A binder at this site on phosphoserine phosphatase 1 has a mixed surface to satisfy. A helix lies beside a strand, and their small nonpolar side chains offer little to bury, while the glutamines and acidic residues among them need either water or a polar partner. Every structure here is predicted, and every judgment of binding is computed from those models rather than measured.

The target: MTEKSARTTILLVRHGECRGNIEGLFRGRSDFSLNETGLRQAREVASELAPMRPEVVLTSPLQRAAQTAAATAEACGVDVKVEEGFNNISLGRWEGQPKKEIARDCPEEWRLWLESPELLRLEGAETLDSVMERSKAALDRAAREHEGGCFAVATHRAVIKPLLAGCIGIRAPYFWRLHMDTASYSVLYFNAVQGYSIYSLNRTGHLADFSTEWE

The starting nanobody: QVQLQESGGGLVQAGGSLRLSCTTSGFISSNYVDSWFRQAPGEEREFVGEIDIKSGSTRYADSVKGRFTISRDNAKNTFYLQMNSLKTEDTAVYYCARGVTGVDGGYYETFWPWGQGTQVTVSS

In silico complex, binder last:
Amino acid sequence: MTEKSARTTILLVRHGECRGNIEGLFRGRSDFSLNETGLRQAREVASELAPMRPEVVLTSPLQRAAQTAAATAEACGVDVKVEEGFNNISLGRWEGQPKKEIARDCPEEWRLWLESPELLRLEGAETLDSVMERSKAALDRAAREHEGGCFAVATHRAVIKPLLAGCIGIRAPYFWRLHMDTASYSVLYFNAVQGYSIYSLNRTGHLADFSTEWE
Amino acid sequence: QVQLQESGGGLVQAGGSLRLSCTTSGFISSNYVDSWFRQAPGEEREFVGEIDIKSGSTRYADSVKGRFTISRDNAKNTFYLQMNSLKTEDTAVYYCARGVTGVDGGYYETFWPWGQGTQVTVSS
């Protein structure tokens, strides 16, 4: 054997806190920016990741993710780049709506959200399978482009969870069996022989505080 | 951390010209968009124009189109707002801002904090 497969390091970051998190809103593609806590969280994750020397920070096109990505990119002196495959799930009419009102007005769809979100089908919205497919395709391209190196991705819990499931072959149910707190990060490795592996999930030790969402 | 600092404001008569500068420090990505905003007393901050660092393409608010020009000097990490044919309604504090190409929504006090701005006063 003349060469070993290069190991690629992938840092998956959930965006910092935004108004939609603390007000209990469904978000989807609604474009909330970071609040004061989220701004601090973005700086905290940037300081945590800088020693790992990511070569680029990829981001969702939504402000809360791009703001989180920009902090790390600035700390590392590297480019930030929008990757549409990491955009949040589209939730149609649920976007921007309080979860309490959806629970009241759409009780059967709300029950599926709580029990089996992988089965939820909303008019005008994406499915978790669709998010898995597009985010996995984007991650595969980035892993090949940055083979043997390190890169970071700032995105959303509804992207990271199906993406992880796609990367390591987890079948539903998975969505409520994974936790991704605001401004947490997870570490994946990739190589051509073994594929993806999860090194760590939902790391929060860099954060003074964070939001955990159970619904 | 990137810092944006405005300068070049002053008092000028209507019909006159003024050039504002925004000096940037820190890392500059080719995927950034640099822009100018302004805020008159009692009003909300409004978009004036922007330049995409990678392509050099510019875009302007209708109220200033044809009168204002944005340019960039990469060697000095500085971009400019050339304001011609000034009107009294152009009186405002002018701010520079930065965003990421392809991000929906506006520009960010969130990561590139707004500076103090530079006052432009157009007298009749």

Numbering is sequential along each chain, not by antibody convention, and residues are the binder's unless marked as the target's. Initially CDR1 rests Phe27 against target Gly77 and Val78, while Ser29, Asn31 and Tyr32 hydrogen-bond to the target's Asp79, Val80 backbone and Glu74, respectively. CDR3 covers the helix.

With Val100→Leu and Thr110→Ser, predicted affinity rises. Leucine keeps valine's contact with target Val80 and also reaches target Val82, whereas serine mostly withdraws from target Leu39. Val103 gains packing against target Pro61, and Phe111 against target Gln67. Fuller nonpolar burial is a plausible cause, though neither replacement is isolated. This becomes the incumbent, the design on which subsequent trials build.

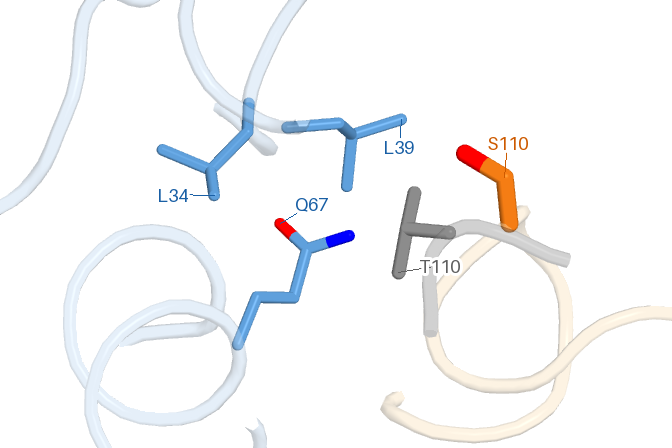
Thr110→Ser near target Leu34, Leu39 and Gln67, with the old side chain gray, the new one orange and target residues blue. Here and below, any dashes link polar atoms that lie close in one sampled model; the description keeps to bonds found in a majority of the models.

The Ser30→Arg, Leu100→Trp and Trp112→Tyr variant is predicted to bind far worse. In the incumbent, Ser30's backbone bonds to target Asp79, Leu100 covers the strand's valines, and Trp112 lies against target Ala70 and Glu74. Tryptophan may be too bulky at 100, but the variant cannot be placed reliably.

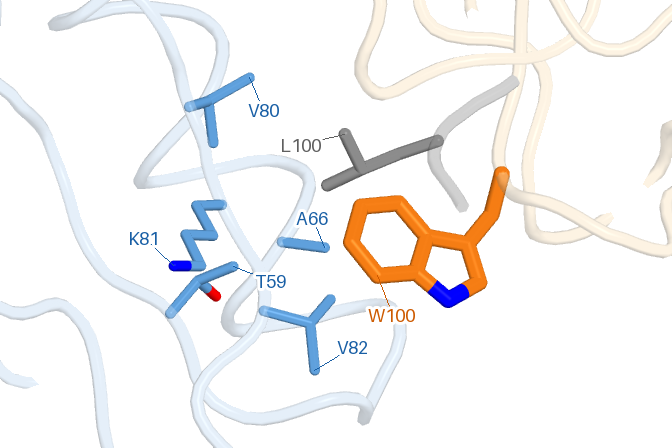
Leu100→Trp laid onto the earlier pose, near target Val80 and Val82.

As for Phe27→Leu, Asn31→Ser and Phe111→Val, the modelled binder holds much more loosely. No convincing complex emerges. All three side chains shrink, so they may fall short of their respective target partners: Gly77 and Val78, the Val80 backbone, and the helix.

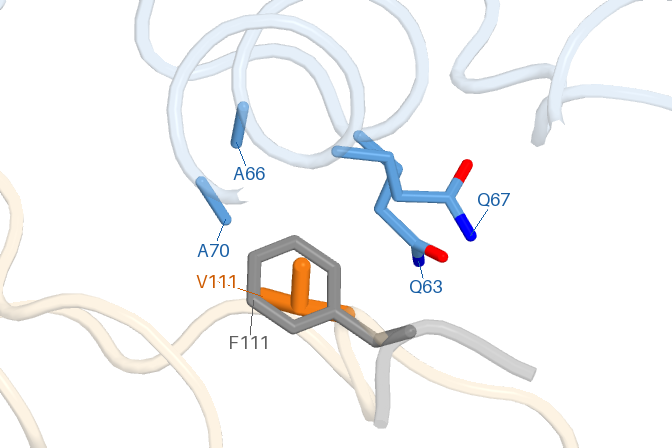
Phe111→Val beside target Ala66, Gln67 and Ala70.

If Phe27→Glu, Asn31→Ile and Gly102→Asn are applied, expected binding drops sharply. The geometry is unresolved, but glutamate brings charge to a nonpolar contact, isoleucine lacks the amide suited to bonding the target's backbone, and asparagine adds bulk where glycine skims target Pro61 and Val82.

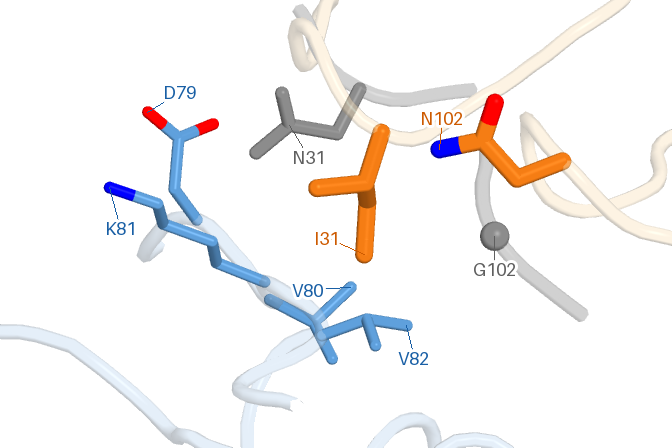
Asn31→Ile and Gly102→Asn on the earlier pose, along target Asp79 to Val82.

For predicted binding, combining Ser29→Asp, Asn31→Ser and Phe111→Trp is strongly detrimental. Without a dependable model, I can only suspect repulsion where Ser29 bonded to target Asp79, insufficient reach at 31, or crowding of the target helix by the larger ring.

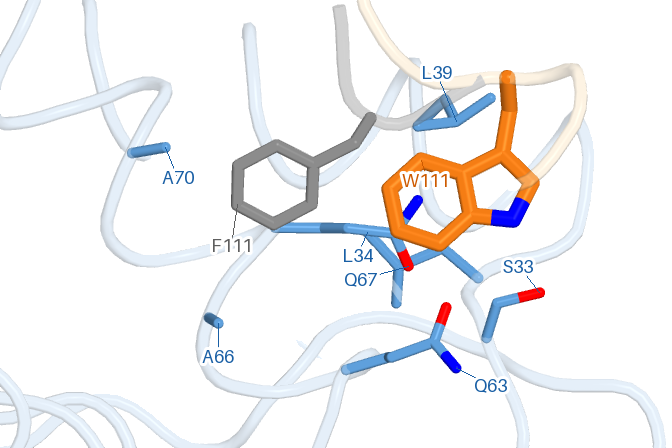
Phe111→Trp on the earlier pose, near target Leu39, Gln67 and Ala70.

Once Ser29→Asp, Gly102→Phe and Phe111→Arg are made, the computed interaction is badly undermined. The binder's placement is again uncertain. Aspartate would face target Asp79, a ring would occupy glycine's small space, and a charge would replace phenylalanine over target Ala66 and Ala70.

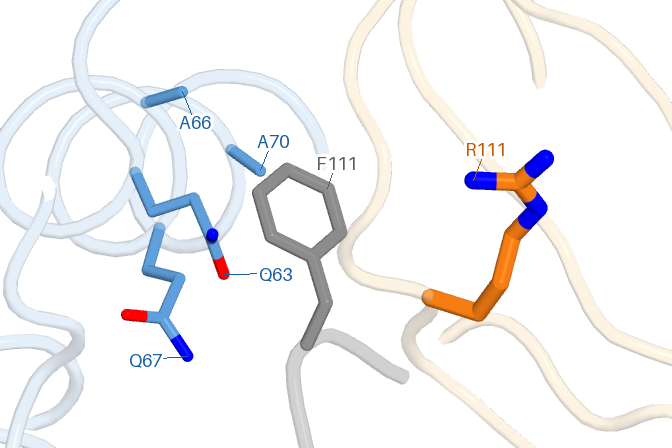
Phe111→Arg on the earlier pose, beside target Ala66, Gln67 and Ala70.

With Ser29→Phe, Glu109→Thr and Phe111→Glu, predicted affinity falls steeply. Glu109 has no lasting target contact to lose, so suspicion falls on removing the hydroxyl that bonds to target Asp79 and putting a carboxylate against the helix's alanines. There is no trustworthy complex to check this against.

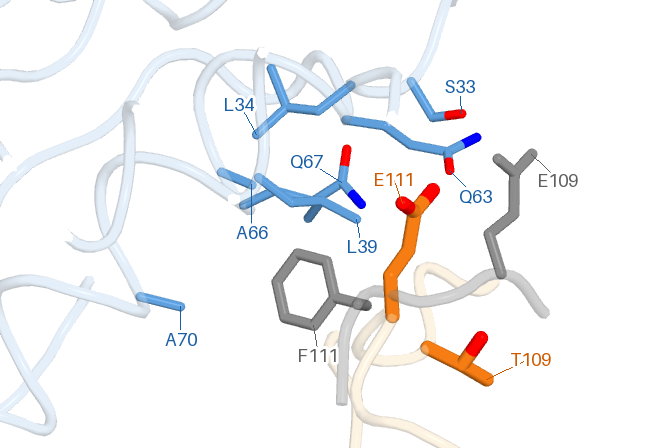
Phe111→Glu and Glu109→Thr on the earlier pose, with target Leu39, Gln63 and Gln67.

The Gly105→Leu, Tyr107→Arg and Phe111→Tyr variant is predicted to bind far better. Position 107, previously without a steady partner, forms a salt bridge to target Asp31. Position 105 loses its glancing contact with target Gln63, and Tyr111 leaves target Ala66, Gln67 and Ala70. Trp112 now covers that patch and hydrogen-bonds to target Gln63. The gain may reflect the charge pair, the rearranged CDR3 or both, and all three replacements enter the incumbent.

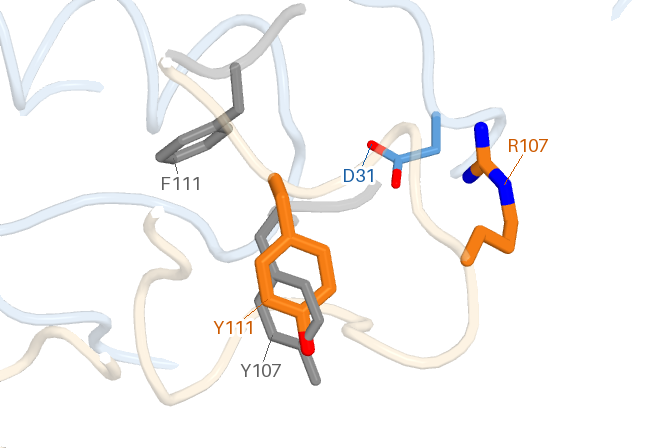
Phe111→Tyr and Tyr107→Arg with target Asp31, the old binder laid onto the new pose.

As for Ile28→Thr, Thr101→Lys and Ser110→Val, modelled binding is much looser. Position 28 still has no steady partner, and 101 still grazes target Val82. Val110 packs more fully against target Gln63, and Phe27 picks up target Glu74. However, Ser29's hydrogen bond to the target Val80 backbone disappears, as does Ser30's backbone bond to target Asp79. Extra packing apparently cannot pay for loosening CDR1.

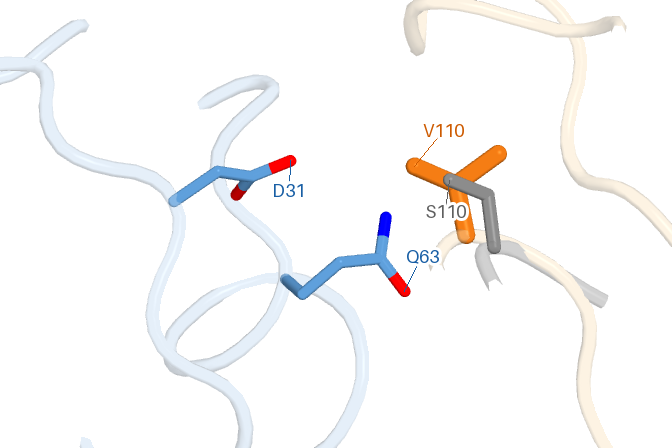
Ser110→Val near target Asp31 and Gln63.

If Gly102→Lys and Trp112→Thr are applied, expected binding goes far down. The model settles on no clear arrangement. Threonine is probably too small to cover the helix and reach target Gln63 as tryptophan does, and lysine may crowd target Pro61 and Val82.

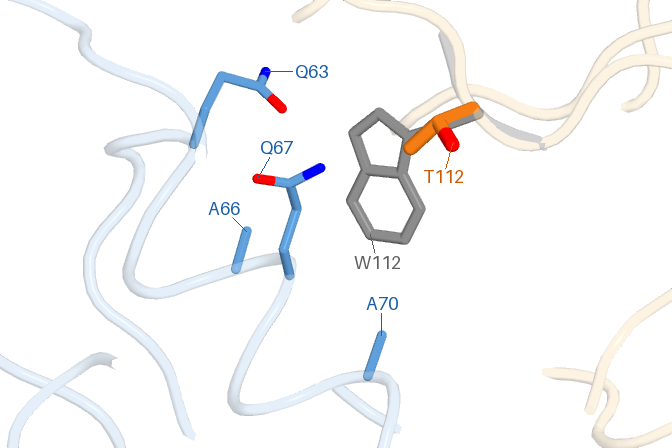
Trp112→Thr on the earlier pose, facing target Gln63, Ala66, Gln67 and Ala70.

For predicted binding, Ser30→Gln, Tyr32→Leu and Ser110→Thr are together highly detrimental. In the incumbent, Ser30 bonds to target Asp79 through both backbone and side chain, Tyr32 rests on target Val80, and Ser110 brushes target Gln63. Disturbing CDR1 could explain the loss, although the new contacts cannot be read with confidence.

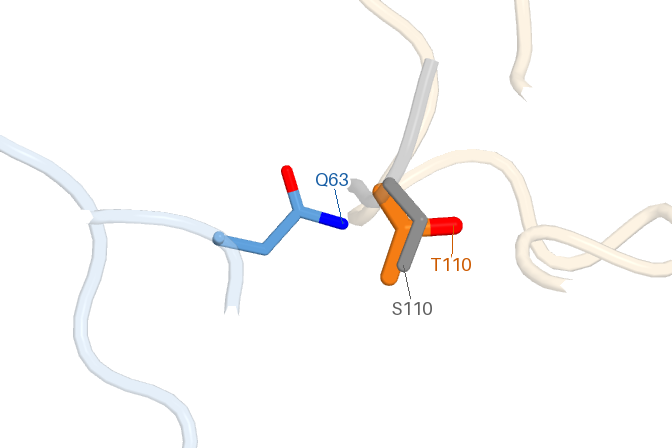
Ser110→Thr on the earlier pose, beside target Gln63.

Once Leu100→Ile, Thr101→Lys and Trp112→Leu are made, the computed interaction is greatly weakened. The binder shifts, though 101 still grazes target Val82. Isoleucine, branching nearer the backbone, keeps target Val80 but loses target Val82. Leu112 only skims target Leu39 and Gln67, giving up tryptophan's packing and hydrogen bond. Both nonpolar patches appear underfilled.

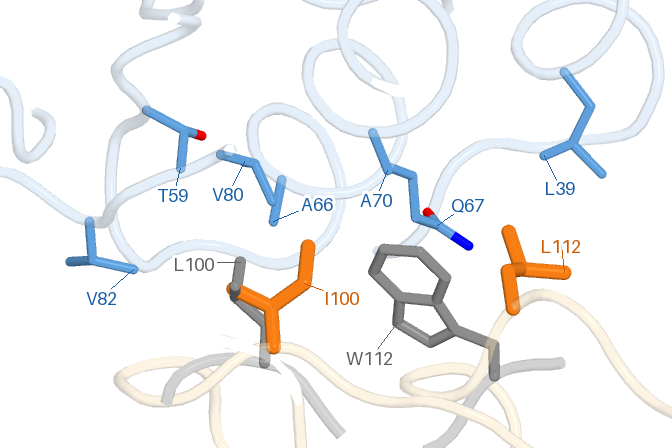
Leu100→Ile and Trp112→Leu with target Leu39, Gln67, Val80 and Val82.

With Ser30→Met, Tyr32→Phe and Arg98→Thr, predicted affinity falls a long way. Phenylalanine preserves the packing against target Val80, but methionine loses the hydrogen bonds to target Asp79, and threonine cannot maintain Arg98's salt bridge to target Glu74. Arg107 also parts from target Asp31. These polar losses are the likeliest cause.

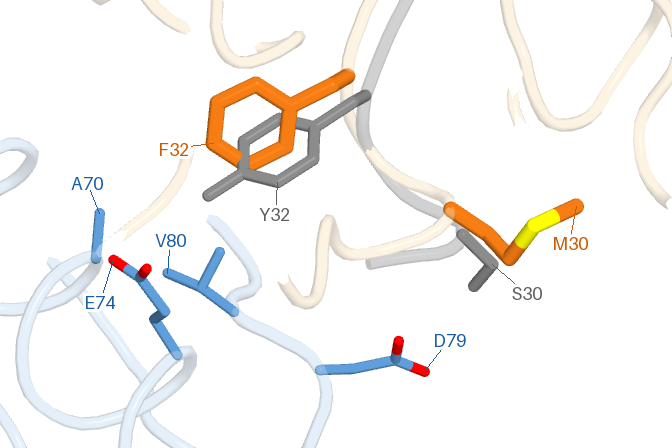
Tyr32→Phe and Ser30→Met near target Glu74, Asp79 and Val80.

The Thr101→Val, Gly106→Ser and Tyr108→Pro variant is predicted to bind better. The contacts do not explain why: 101 still only brushes target Val82, and neither 106 nor 108 engages the target before or after. Arg107 even loses its bridge to target Asp31, which now has the like-charged Asp104 nearby. Proline might favor a useful loop shape, but that is conjecture. All three replacements join the incumbent.

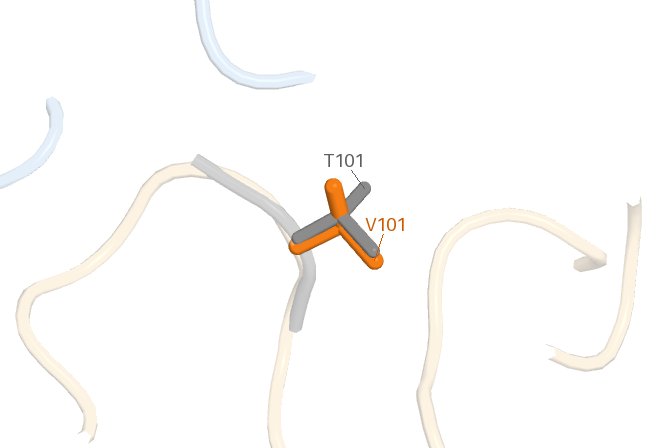
Thr101→Val, with no target residue close enough to draw.

As for Ser30→His and Asn31→Asp, the modelled binder holds far more loosely. Position 30 loses its backbone bond to target Asp79, and 31 its bond to the target Val80 backbone, perhaps because aspartate lacks asparagine's donor group. Trp112 also loses its hold on target Gln63, Ala66 and Gln67. New contacts from Gln1 to target Glu74 and Ser110 to target Gln63 evidently do not compensate.

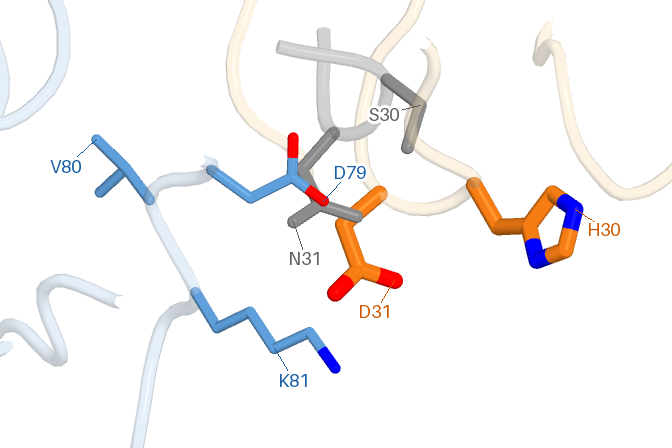
Asn31→Asp and Ser30→His beside target Asp79, Val80 and Lys81.

If Ser29→Leu, Tyr32→Ile and Val103→Trp are applied, expected binding plunges. No reliable structure results. Leucine cannot reproduce serine's side-chain hydrogen bonding to the strand, isoleucine removes the ring from target Val80, and tryptophan may overfill valine's place against target Pro61.

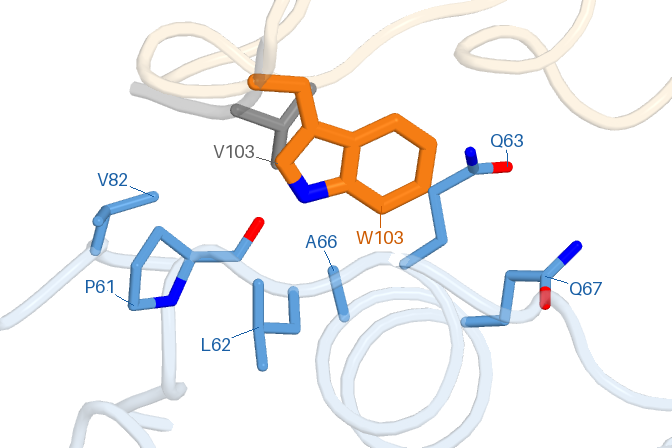
Val103→Trp near target Pro61, Gln63 and Val82.

For predicted binding, Gly102→Leu with Ser110→Asp is severely detrimental. The docking is uncertain, but leucine may not fit where glycine passes target Pro61 and Val82. Aspartate also brings a charge, potentially costly to desolvate, to where Ser110's backbone bonds to target Gln63.

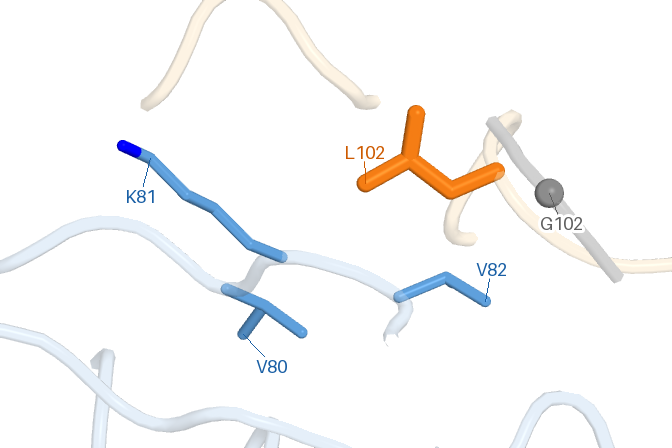
Gly102→Leu beside target Val80, Lys81 and Val82.

The best design carries Val100→Leu, Thr101→Val, Gly105→Leu, Gly106→Ser, Tyr107→Arg, Tyr108→Pro, Thr110→Ser and Phe111→Tyr. It is predicted to bind far better than the starting nanobody, through a confidently modelled interface.

Its sequence: QVQLQESGGGLVQAGGSLRLSCTTSGFISSNYVDSWFRQAPGEEREFVGEIDIKSGSTRYADSVKGRFTISRDNAKNTFYLQMNSLKTEDTAVYYCARGLVGVDLSRPESYWPWGQGTQVTVSS

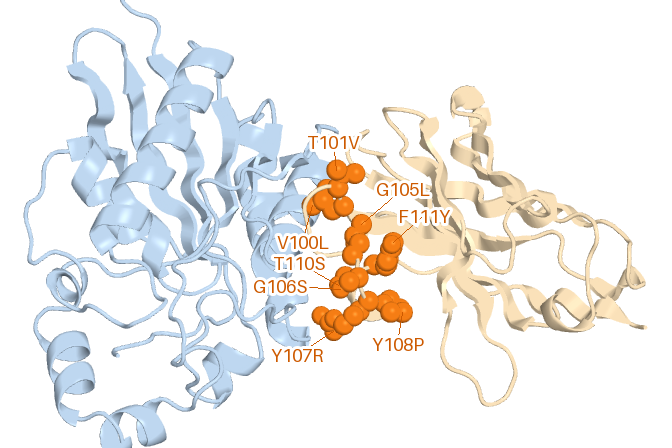
The final complex, with the target pale blue, the binder pale orange and side chains that differ from the start as orange spheres.

The predictions favor a CDR1 that hydrogen-bonds to target Asp79 and Val80 through small, neutral polar residues, Ser29, Ser30 and Asn31, flanked by the rings of Phe27 and Tyr32. In CDR3 they favor Leu100 spanning target Val80 and Val82, glycine at 102, Val103 against target Pro61, a small Ser110 beside target Gln63, and the broad ring of Trp112 across the helix. Arg98 seems worth keeping for its pairing with target Glu74 in an earlier incumbent, while the bridge from Arg107 appears dispensable.

They disfavor designs that put acidic or bulky side chains at 29 to 31, enlarge 102 or shrink 112. Because the replacements always come in groups, each of these preferences is an inference from combinations.